# Shaping a nanobody against RsfS

Our surface lies on the ribosomal silencing factor RsfS from Bacillota: a patch of strands, rich in aromatic and aliphatic side chains, bordered by helices and loops. A nanobody covers it. Every structure and outcome here is a computed prediction, untested by experiment.

The target: METKELTQKICEILDFKKAEDITVMDVAELTVIAENFVVATGLNTQHVNSLAENLEDELAKIGVEPIRTEGMREGRWAVLDYGSVIVHIFNDETRLLYSLDKLWGRADNVTKFGRE

The starting nanobody: EVQLLESGGGEVQPGGSLRLSCAASGFTSGPSMDSWYRQAPGKQREWVSTIILLNIPFYAESVKGRFTISRDNAKNTLYLQMSSLRAEDTAVYYCAKIIISGDDDDSVVPDYWGQGTLVTVKP

Computed backbone of the complex, before any changes:
């Protein structure tokens, strides 16, 4: 699956499950291991865990599996590595502390994903 | 109480290599972001490199391709392998760590900084 198509699908799943502040970052010039980050916020620890599990389950239905994961079921910062796209799901407080888009985001490499 | 202790600094010739270490003690478990910063005389502290979950590394453009960040979670130690060193790399290098405690801690832990270790690249 192409990076753009995978990124769009991930954002759509997270949005359907009511993740907040879904942001796509082009990170190809920042790191060599991925082209995009998708960053999203869950309302609480349980919502973060649910978002991560639901994302993995929905992508598995179309044969897309993560290469590796970390923080699944911890509820603060889940990371799912899909190769060209890495998904970061934070609870609200952790998002503020580890604001990846504030650290490495620029106007030209960050896109907010909207419902419309 | 979290304490960070840098080591491995020293004098080196241009083109040389050094490996910095940052030993951490007093940790609680949880996700973390580990970083190296540096401060040259008369300049502001600048970011050098960060490693996050899954050991995903990030580098400042000025060090990309020459420096490698890594960590050994079993030893609670962060590393910075520096190669092809240049005079402009002369600085005090600091490690920094953010630790997120469990749910009852309101989830924000302040940045922790080491004392710094001096790297001097001789002309």
């Amino acid at each position: 699956m192409e990076t753009k198509e995978l990124t769009q699908k991930i954002c759509e799943i997270l949005d359907f499950k009511k993740a907040e502040d879904i942001t796509v970052m082009d990170v190809a010039e920042l790191t060599v291991i991925a082209e995009n980050f998708v960053v999203a916020t869950g309302l609480n620890t349980q919502h973060v865990n649910s978002l991560a599990e639901n994302l993995e389950d929905e992508l598995a239905k179309i044969g897309v599996e993560p290469i590796r994961t970390e923080g699944m079921r911890e509820g603060r910062w889940a990371v799912l590595d899909y190769g060209s796209v890495i998904v970061h799901i934070f609870n609200d407080e952790t998002r503020l502390l580890y604001s990846l888009d504030k650290l490495w985001g620029r106007a030209d490499n960050v896109t907010k994903f909207g419902r419309e | 109480e979290v304490q960070l202790l840098e080591s491995g600094g020293g004098e080196v010739q241009p083109g040389g290599s050094l490996r910095l270490s940052c030993a951490a003690s007093g940790f609680t478990s949880g996700p973390s972001m580990d970083s190296w910063y540096r401060q040259a005389p008369g300049k502001q502290r600048e970011w050098v490199s960060t490693i996050i979950l899954l050991n995903i590394p990030f580098y400042a453009e000025s060090v990309k391709g020459r420096f490698t960040i890594s960590r050994d979670n079993a030893k609670n130690t962060l590393y910075l392998q520096m190669s092809s060193l240049r005079a402009e790399d002369t600085a005090v290098y600091y490690c920094a760590k953010i630790i997120i405690s469990g749910d009852d801690d309101d989830s924000v832990v302040p940045d922790y900084w080491g004392q710094g270790t001096l790297v001097t690249v001789k002309p």

Numbering runs sequentially along each chain, without an antibody scheme. The binder's CDR2 loop lies across the strands, CDR1 meets target Trp77, and CDR3 rests against a helix. Each round applies swaps to the baseline, the best design so far.

## The aromatic patch and its borders

We begin with arginine in place of Thr50, valine in place of Ile56, methionine in place of Phe58 and tryptophan in place of Ile100, a combination predicted to leave the binder far less able to bind. Originally, binder Thr50 and Phe58 both touch target Trp104. The variant has no reliable placement, so we can only suspect that a long, charged arginine suits that spot poorly.

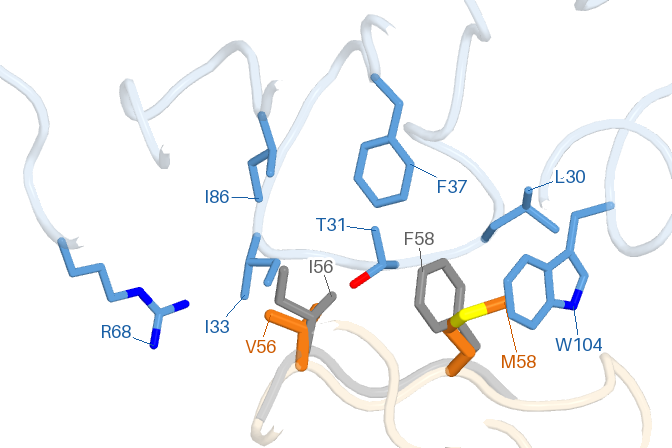
Valine in place of Ile56 and methionine in place of Phe58, overlaid on the earlier pose near target Ile33 and Trp104, with old side chains gray, new ones orange and target residues blue. Throughout, dashed lines are the polar contacts of just the one model drawn; the text counts only contacts that most of the models share.

With proline in place of Leu54, isoleucine in place of Phe58, phenylalanine in place of Ser101 and leucine in place of Val108, predicted recognition is far poorer. The backbone of binder Leu54 hydrogen-bonds to target Arg68 and Glu70. Proline lacks an amide hydrogen and could disrupt that arrangement, though the new contacts are uncertain.

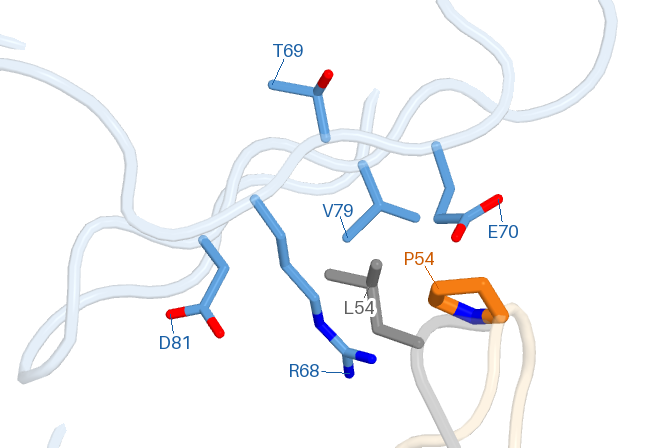
Proline in place of Leu54, near target Arg68 and Glu70.

Tryptophan in place of Thr50, phenylalanine in place of Ile99, tyrosine in place of Ser107 and arginine in place of Val108 together weaken predicted binding. Of the original four, only Thr50 has substantial contact, with target Trp104. Every swap adds bulk, so crowding is plausible, but no dependable pose emerges.

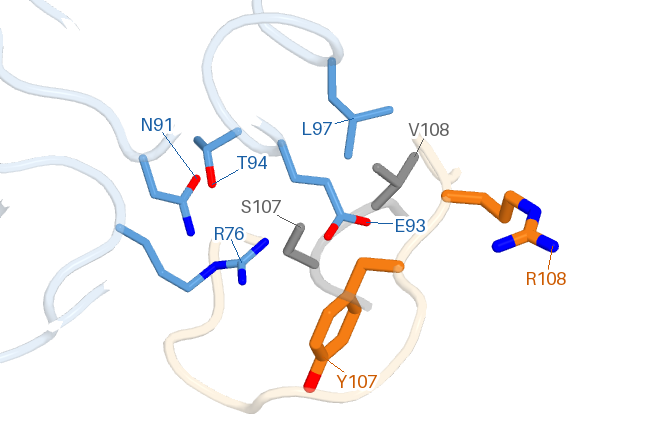
Tyrosine in place of Ser107 and arginine in place of Val108, near target Glu93 and Leu97.

When we introduce valine in place of Ile52 and tyrosine in place of Gly102, the modelled complex is far weaker. Binder Ile52 leans on target Trp77, while Gly102 has no lasting partner. With the pose unresolved, either shorter reach or lost loop flexibility could be responsible.

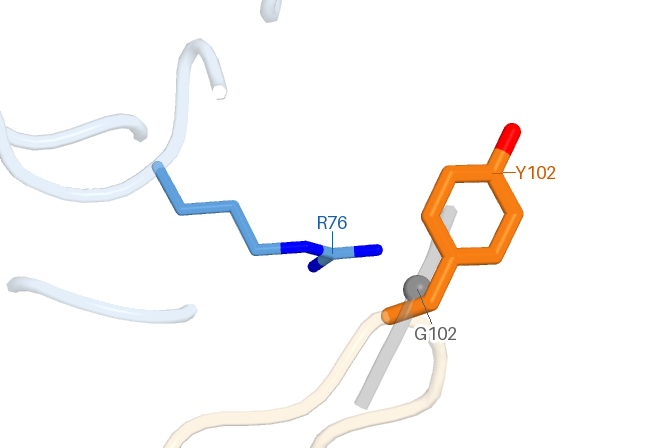
Tyrosine in place of Gly102, near target Arg76.

The variant with leucine in place of Met33, valine in place of Thr50, lysine in place of Ile56 and tyrosine in place of Ile100 is expected to be far less able to bind. Binder Ile56 nestles against target Ile33 and Ile86, where a charge is probably costly. The other three also alter contacting residues, and the variant cannot be placed reliably.

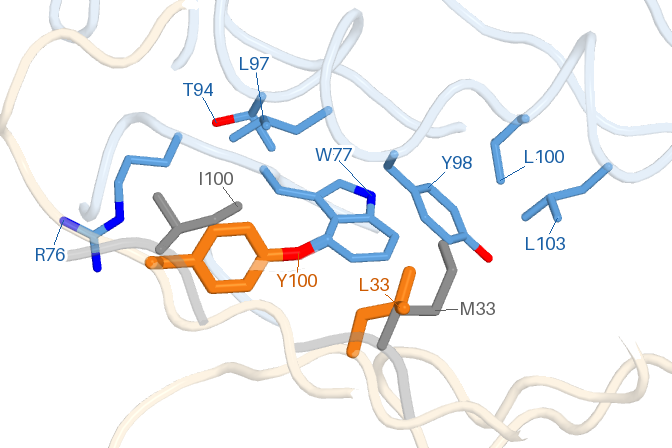
Tyrosine in place of Ile100 and leucine in place of Met33, near target Trp77 and Tyr98.

With tyrosine in place of Phe58 and serine in place of Ile98, computed recognition is poorer. Binder Phe58 sits among target Leu30, Thr31, Phe37 and Trp104, and binder Ile98 lies against target Tyr98. Both swaps bring hydroxyls to largely nonpolar contacts, a possible penalty, although the resulting geometry is unclear. Our baseline is still the starting design.

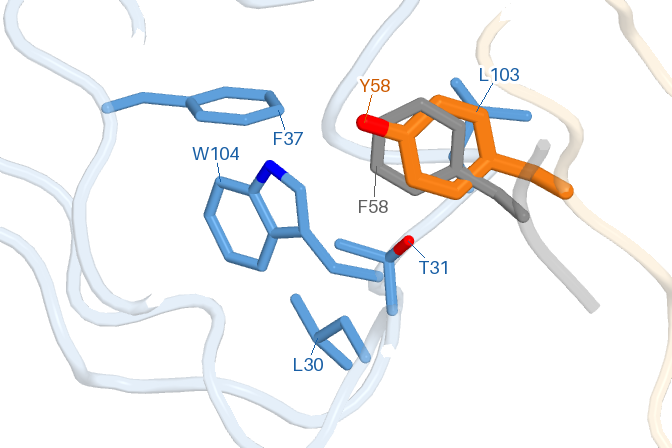
Tyrosine in place of Phe58, near target Leu30, Phe37 and Trp104.

## CDR2 along the target's strands

Proline in place of Leu53, valine in place of Ser101, arginine in place of Gly102 and aspartate in place of Ser107 improve predicted binding. Proline keeps leucine's contacts with target Glu70, Trp77 and Val79, and may stiffen the loop. Binder Val101 now reaches target Lys102, and binder Ile52 gains target Phe37, while the two new charges find no steady partners. We cannot credit any single swap, and all four enter the baseline.

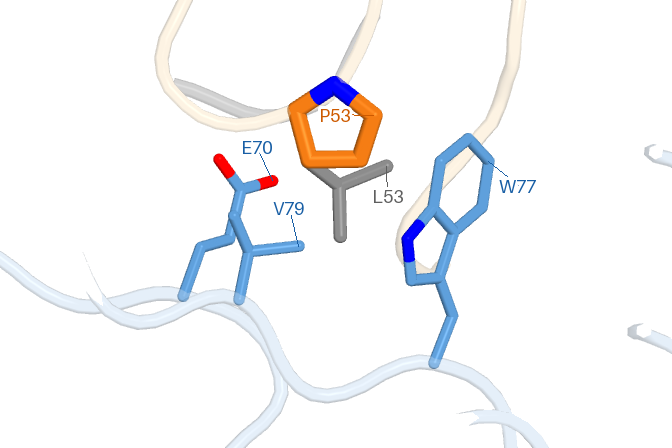
Proline in place of Leu53, near target Glu70, Trp77 and Val79.

When we put aspartate in place of Ile52 and glutamate in place of Val101, the predicted complex is far weaker. Binder Ile52 lies against target Phe37 and Trp77, and Val101 against target Lys102. There is no trustworthy new pose, but burying a carboxylate among aromatic rings would sacrifice its hydration for little return.

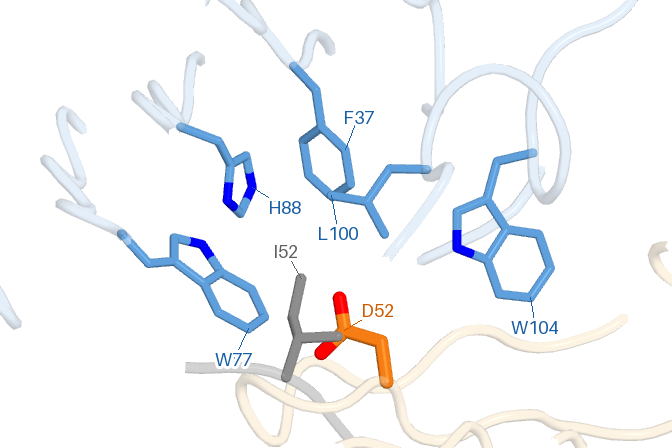
Aspartate in place of Ile52, near target Phe37 and Trp77.

Aspartate in place of Leu54, with isoleucine in place of Phe58, is expected to leave the binder less able to bind. The aspartate forms a salt bridge with target Arg68, but sits near the like-charged target Asp81 and loses leucine's backbone hydrogen bonds. The isoleucine retains only target Trp104, and the binder shifts. Apparently the salt bridge cannot repay those losses.

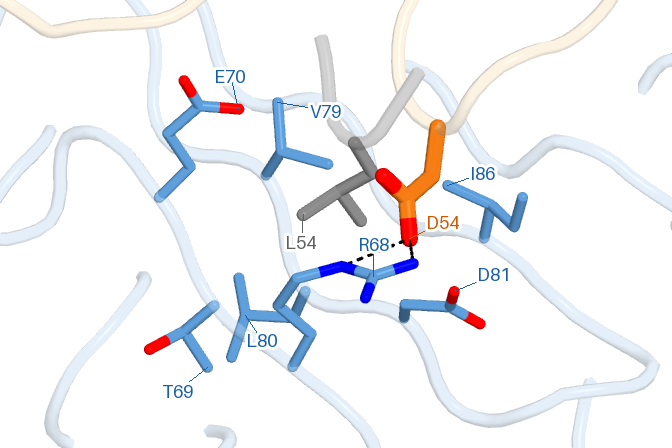
Aspartate in place of Leu54, near target Arg68 and Asp81.

With asparagine in place of Leu54 and alanine in place of Val101, modelled recognition is far poorer. Asparagine hydrogen-bonds to target Arg68 and Asp81, yet gives up the backbone bond to Arg68 and the packing against target Thr69 and Glu70. Alanine loses target Lys102. New hydrogen bonds may earn little when they merely replace bonds to water.

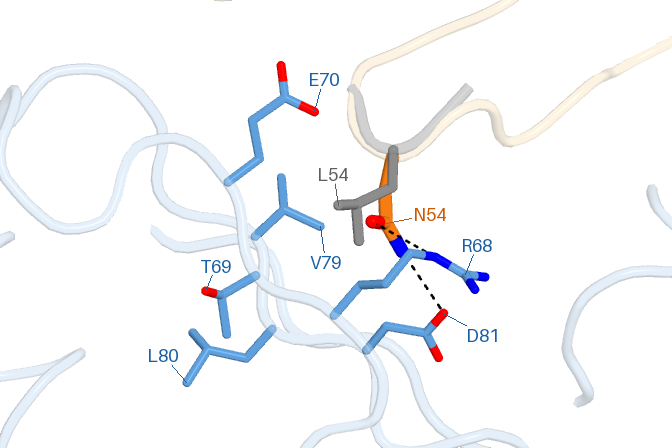
Asparagine in place of Leu54, near target Arg68, Val79 and Asp81.

Serine in place of Leu54 and phenylalanine in place of Asp106 greatly weaken predicted binding. Serine is probably too small to cover target Val79 as leucine does, and phenylalanine cannot keep aspartate's salt bridge to target Lys102. Where this variant sits is uncertain.

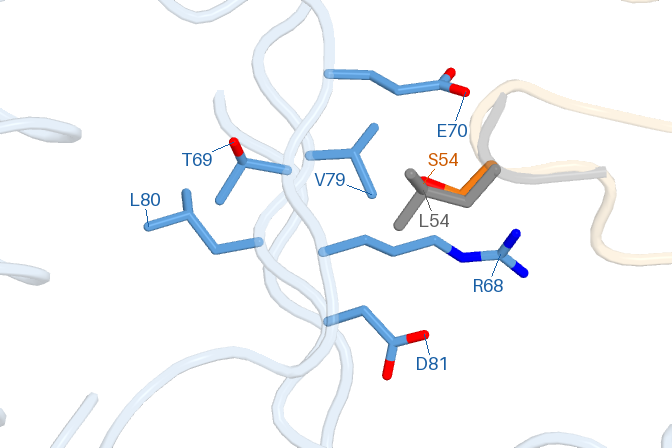
Serine in place of Leu54, near target Glu70 and Val79.

## The pocket beside target Leu30

When we introduce threonine in place of Pro57, leucine in place of Phe58, proline in place of Val101 and glutamate in place of Asp106, the complex is predicted to be about as tight. Threonine preserves the backbone hydrogen bond to target Thr31, and leucine still meets target Leu30 and Trp104. Both CDR3 contacts with target Lys102 disappear, suggesting they are dispensable or offset. The baseline stays.

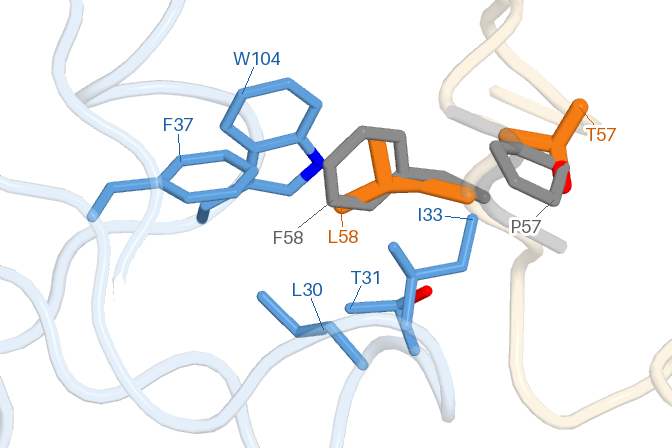
Leucine in place of Phe58 and threonine in place of Pro57, near target Leu30 and Thr31.

The variant with tyrosine in place of Pro53 and threonine in place of Phe58 is computed to be far less able to bind. Tyrosine may crowd proline's spot against target Trp77 and Val79, while threonine may underfill phenylalanine's pocket. Without a settled pose, both remain guesses.

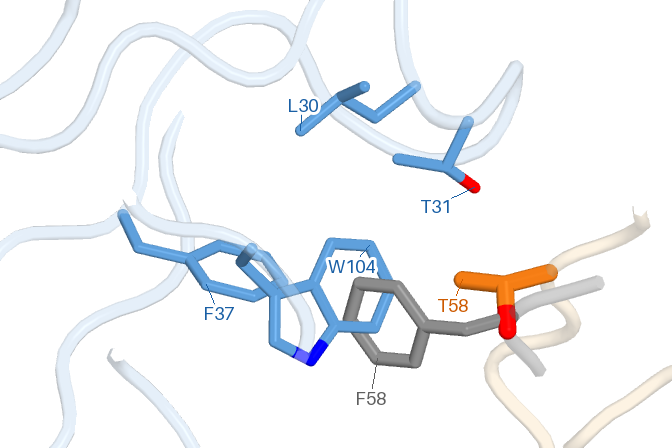
Threonine in place of Phe58, near target Phe37 and Trp104.

With histidine in place of Ile56 and tryptophan in place of Phe58, predicted recognition is far poorer. Both keep the old contacts, with histidine adding a hydrogen bond to target Arg68 and tryptophan reaching target Val27. But the binder moves: its Thr50 leaves target Trp104, and its Pro57 loses the backbone bond to target Thr31. Extra bulk seems to pry neighbouring contacts apart.

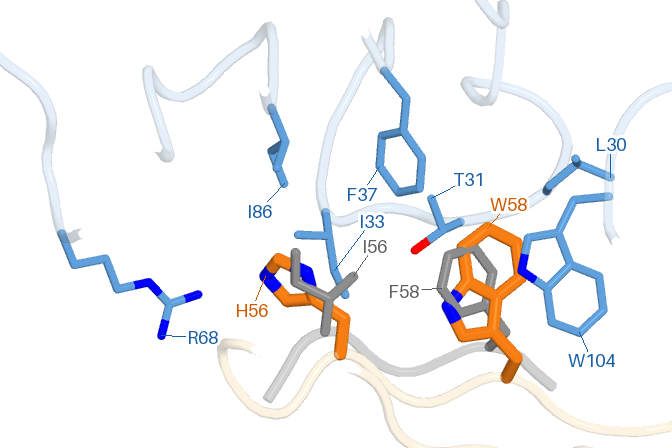
Tryptophan in place of Phe58 and histidine in place of Ile56, near target Phe37 and Arg68.

Leucine in place of Phe58 and leucine in place of Pro110 improve predicted binding. Binder Leu58 touches target Leu30 and Trp104, while binder position 110 has no stable contact before or after. Binder Tyr59 gains a backbone-to-backbone hydrogen bond with target Leu30, and binder Lys64 bonds to the backbone of target Ala28. Perhaps the smaller side chain lets the chains settle closer, though Leu58 brings no net gain in its earlier combination. Both swaps carry forward.

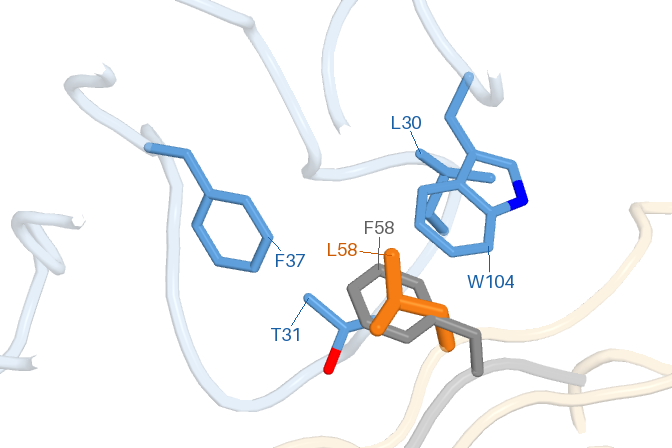
Leucine in place of Phe58, near target Leu30 and Trp104.

## The loops around target Trp77

When we put aspartate in place of Asn55 and glutamate in place of Asp103, the modelled complex is tighter. Neither position holds a steady contact before or after, so the effect looks indirect. Binder Trp47, Ile52 and Ile100 gain target Leu103, Trp104 and Trp77 respectively, while other contacts lapse, including binder Met33 with target Tyr98. The contacts offer no clear cause, and both swaps join the baseline.

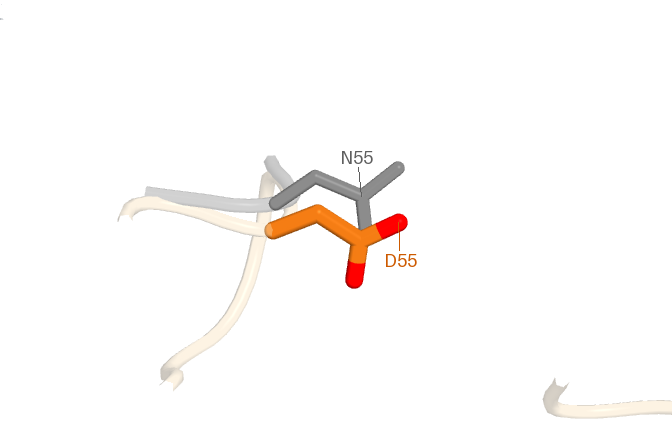
Aspartate in place of Asn55, with no target residue close enough to draw.

Leucine in place of Pro31, with valine in place of Ile98, is expected to leave the binder far less able to bind. Leucine keeps target Trp77 but loses Arg76, and valine trades target Leu96 for Tyr98. Binder Asp107 gains a salt bridge to target Arg76, yet binder Met33, Trp47 and Ile52 lose target Trp77, Leu103 and Trp104 respectively. That nonpolar packing probably matters more.

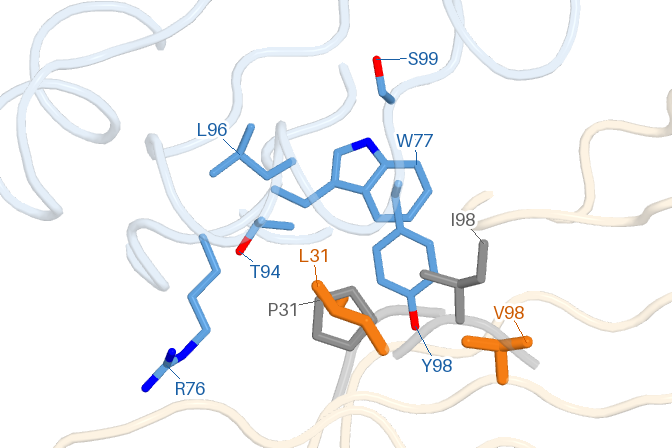
Leucine in place of Pro31 and valine in place of Ile98, near target Trp77 and Tyr98.

With valine in place of Pro31 and leucine in place of Pro53, computed recognition is far poorer. Valine loses target Arg76, while the restored leucine regains target Glu70. As in the previous round, binder Trp47 and Ile52 part from target Leu103 and Trp104. Both rounds remove binder Pro31, hinting that it helps seat the loops, although neither isolates it.

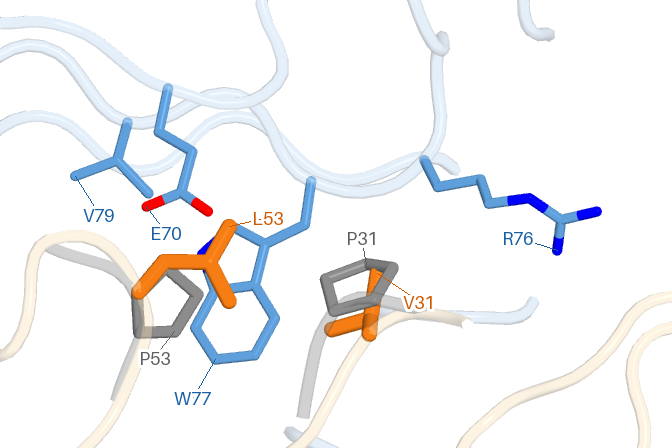
Leucine in place of Pro53 and valine in place of Pro31, near target Glu70, Arg76 and Trp77.

Serine in place of Leu54, methionine in place of Ile56, and glutamine in place of both Arg102 and Asp107 sharply weaken predicted binding. In the baseline, binder Arg102 now hydrogen-bonds to the backbone of target Glu74, and binder Asp107 to target Asn91. The swaps may disturb these bonds along with CDR2's nonpolar packing, but the variant's pose is too doubtful to tell.

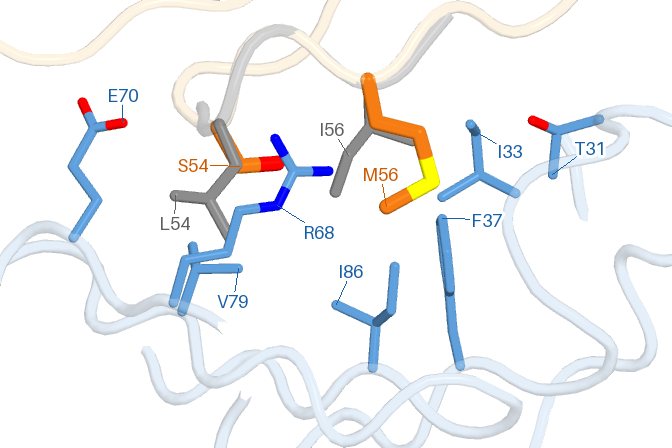
Serine in place of Leu54 and methionine in place of Ile56, overlaid on the earlier pose near target Val79 and Ile86.

## The whole interface

The best design carries Pro53, Asp55, Leu58, Val101, Arg102, Glu103, Asp107 and Leu110. It is predicted to bind far better than the start, with a confidently modelled interface.

Its sequence: EVQLLESGGGEVQPGGSLRLSCAASGFTSGPSMDSWYRQAPGKQREWVSTIIPLDIPLYAESVKGRFTISRDNAKNTLYLQMSSLRAEDTAVYYCAKIIIVREDDDDVVLDYWGQGTLVTVKP

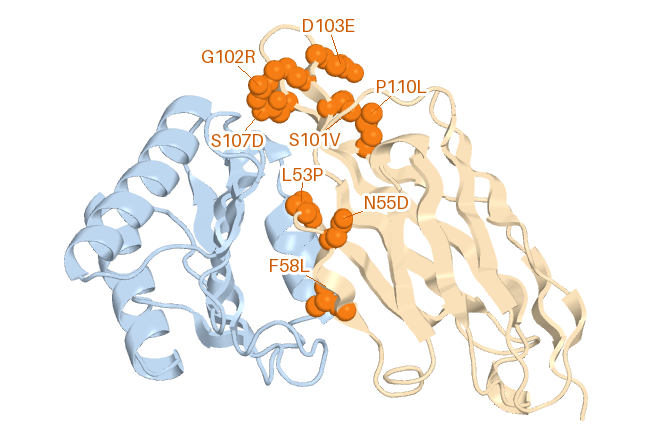
The final complex, with the target pale blue, the binder pale orange and side chains that differ from the start as orange spheres.

So what does RsfS want? The predictions favor a snug, nonpolar CDR2: Ile52 against target Phe37, Trp77 and Trp104, Pro53 and Leu54 over target Val79, and Ile56 against target Ile33 and Ile86. Backbone hydrogen bonds from binder Leu54, Pro57 and Tyr59 fasten the edges. At binder position 58 they favor leucine or phenylalanine, and at position 50 the small threonine.

Around that centre, they favor keeping binder Pro31, Met33 and Ile100 on target Trp77 and binder Ile98 on target Leu96, with charged residues at the rim. Since every round combines swaps, these preferences are inferences. The predictions argue against charges in the nonpolar patch, polar replacements for binder Leu54, and bulk that gains a local contact while displacing its neighbours.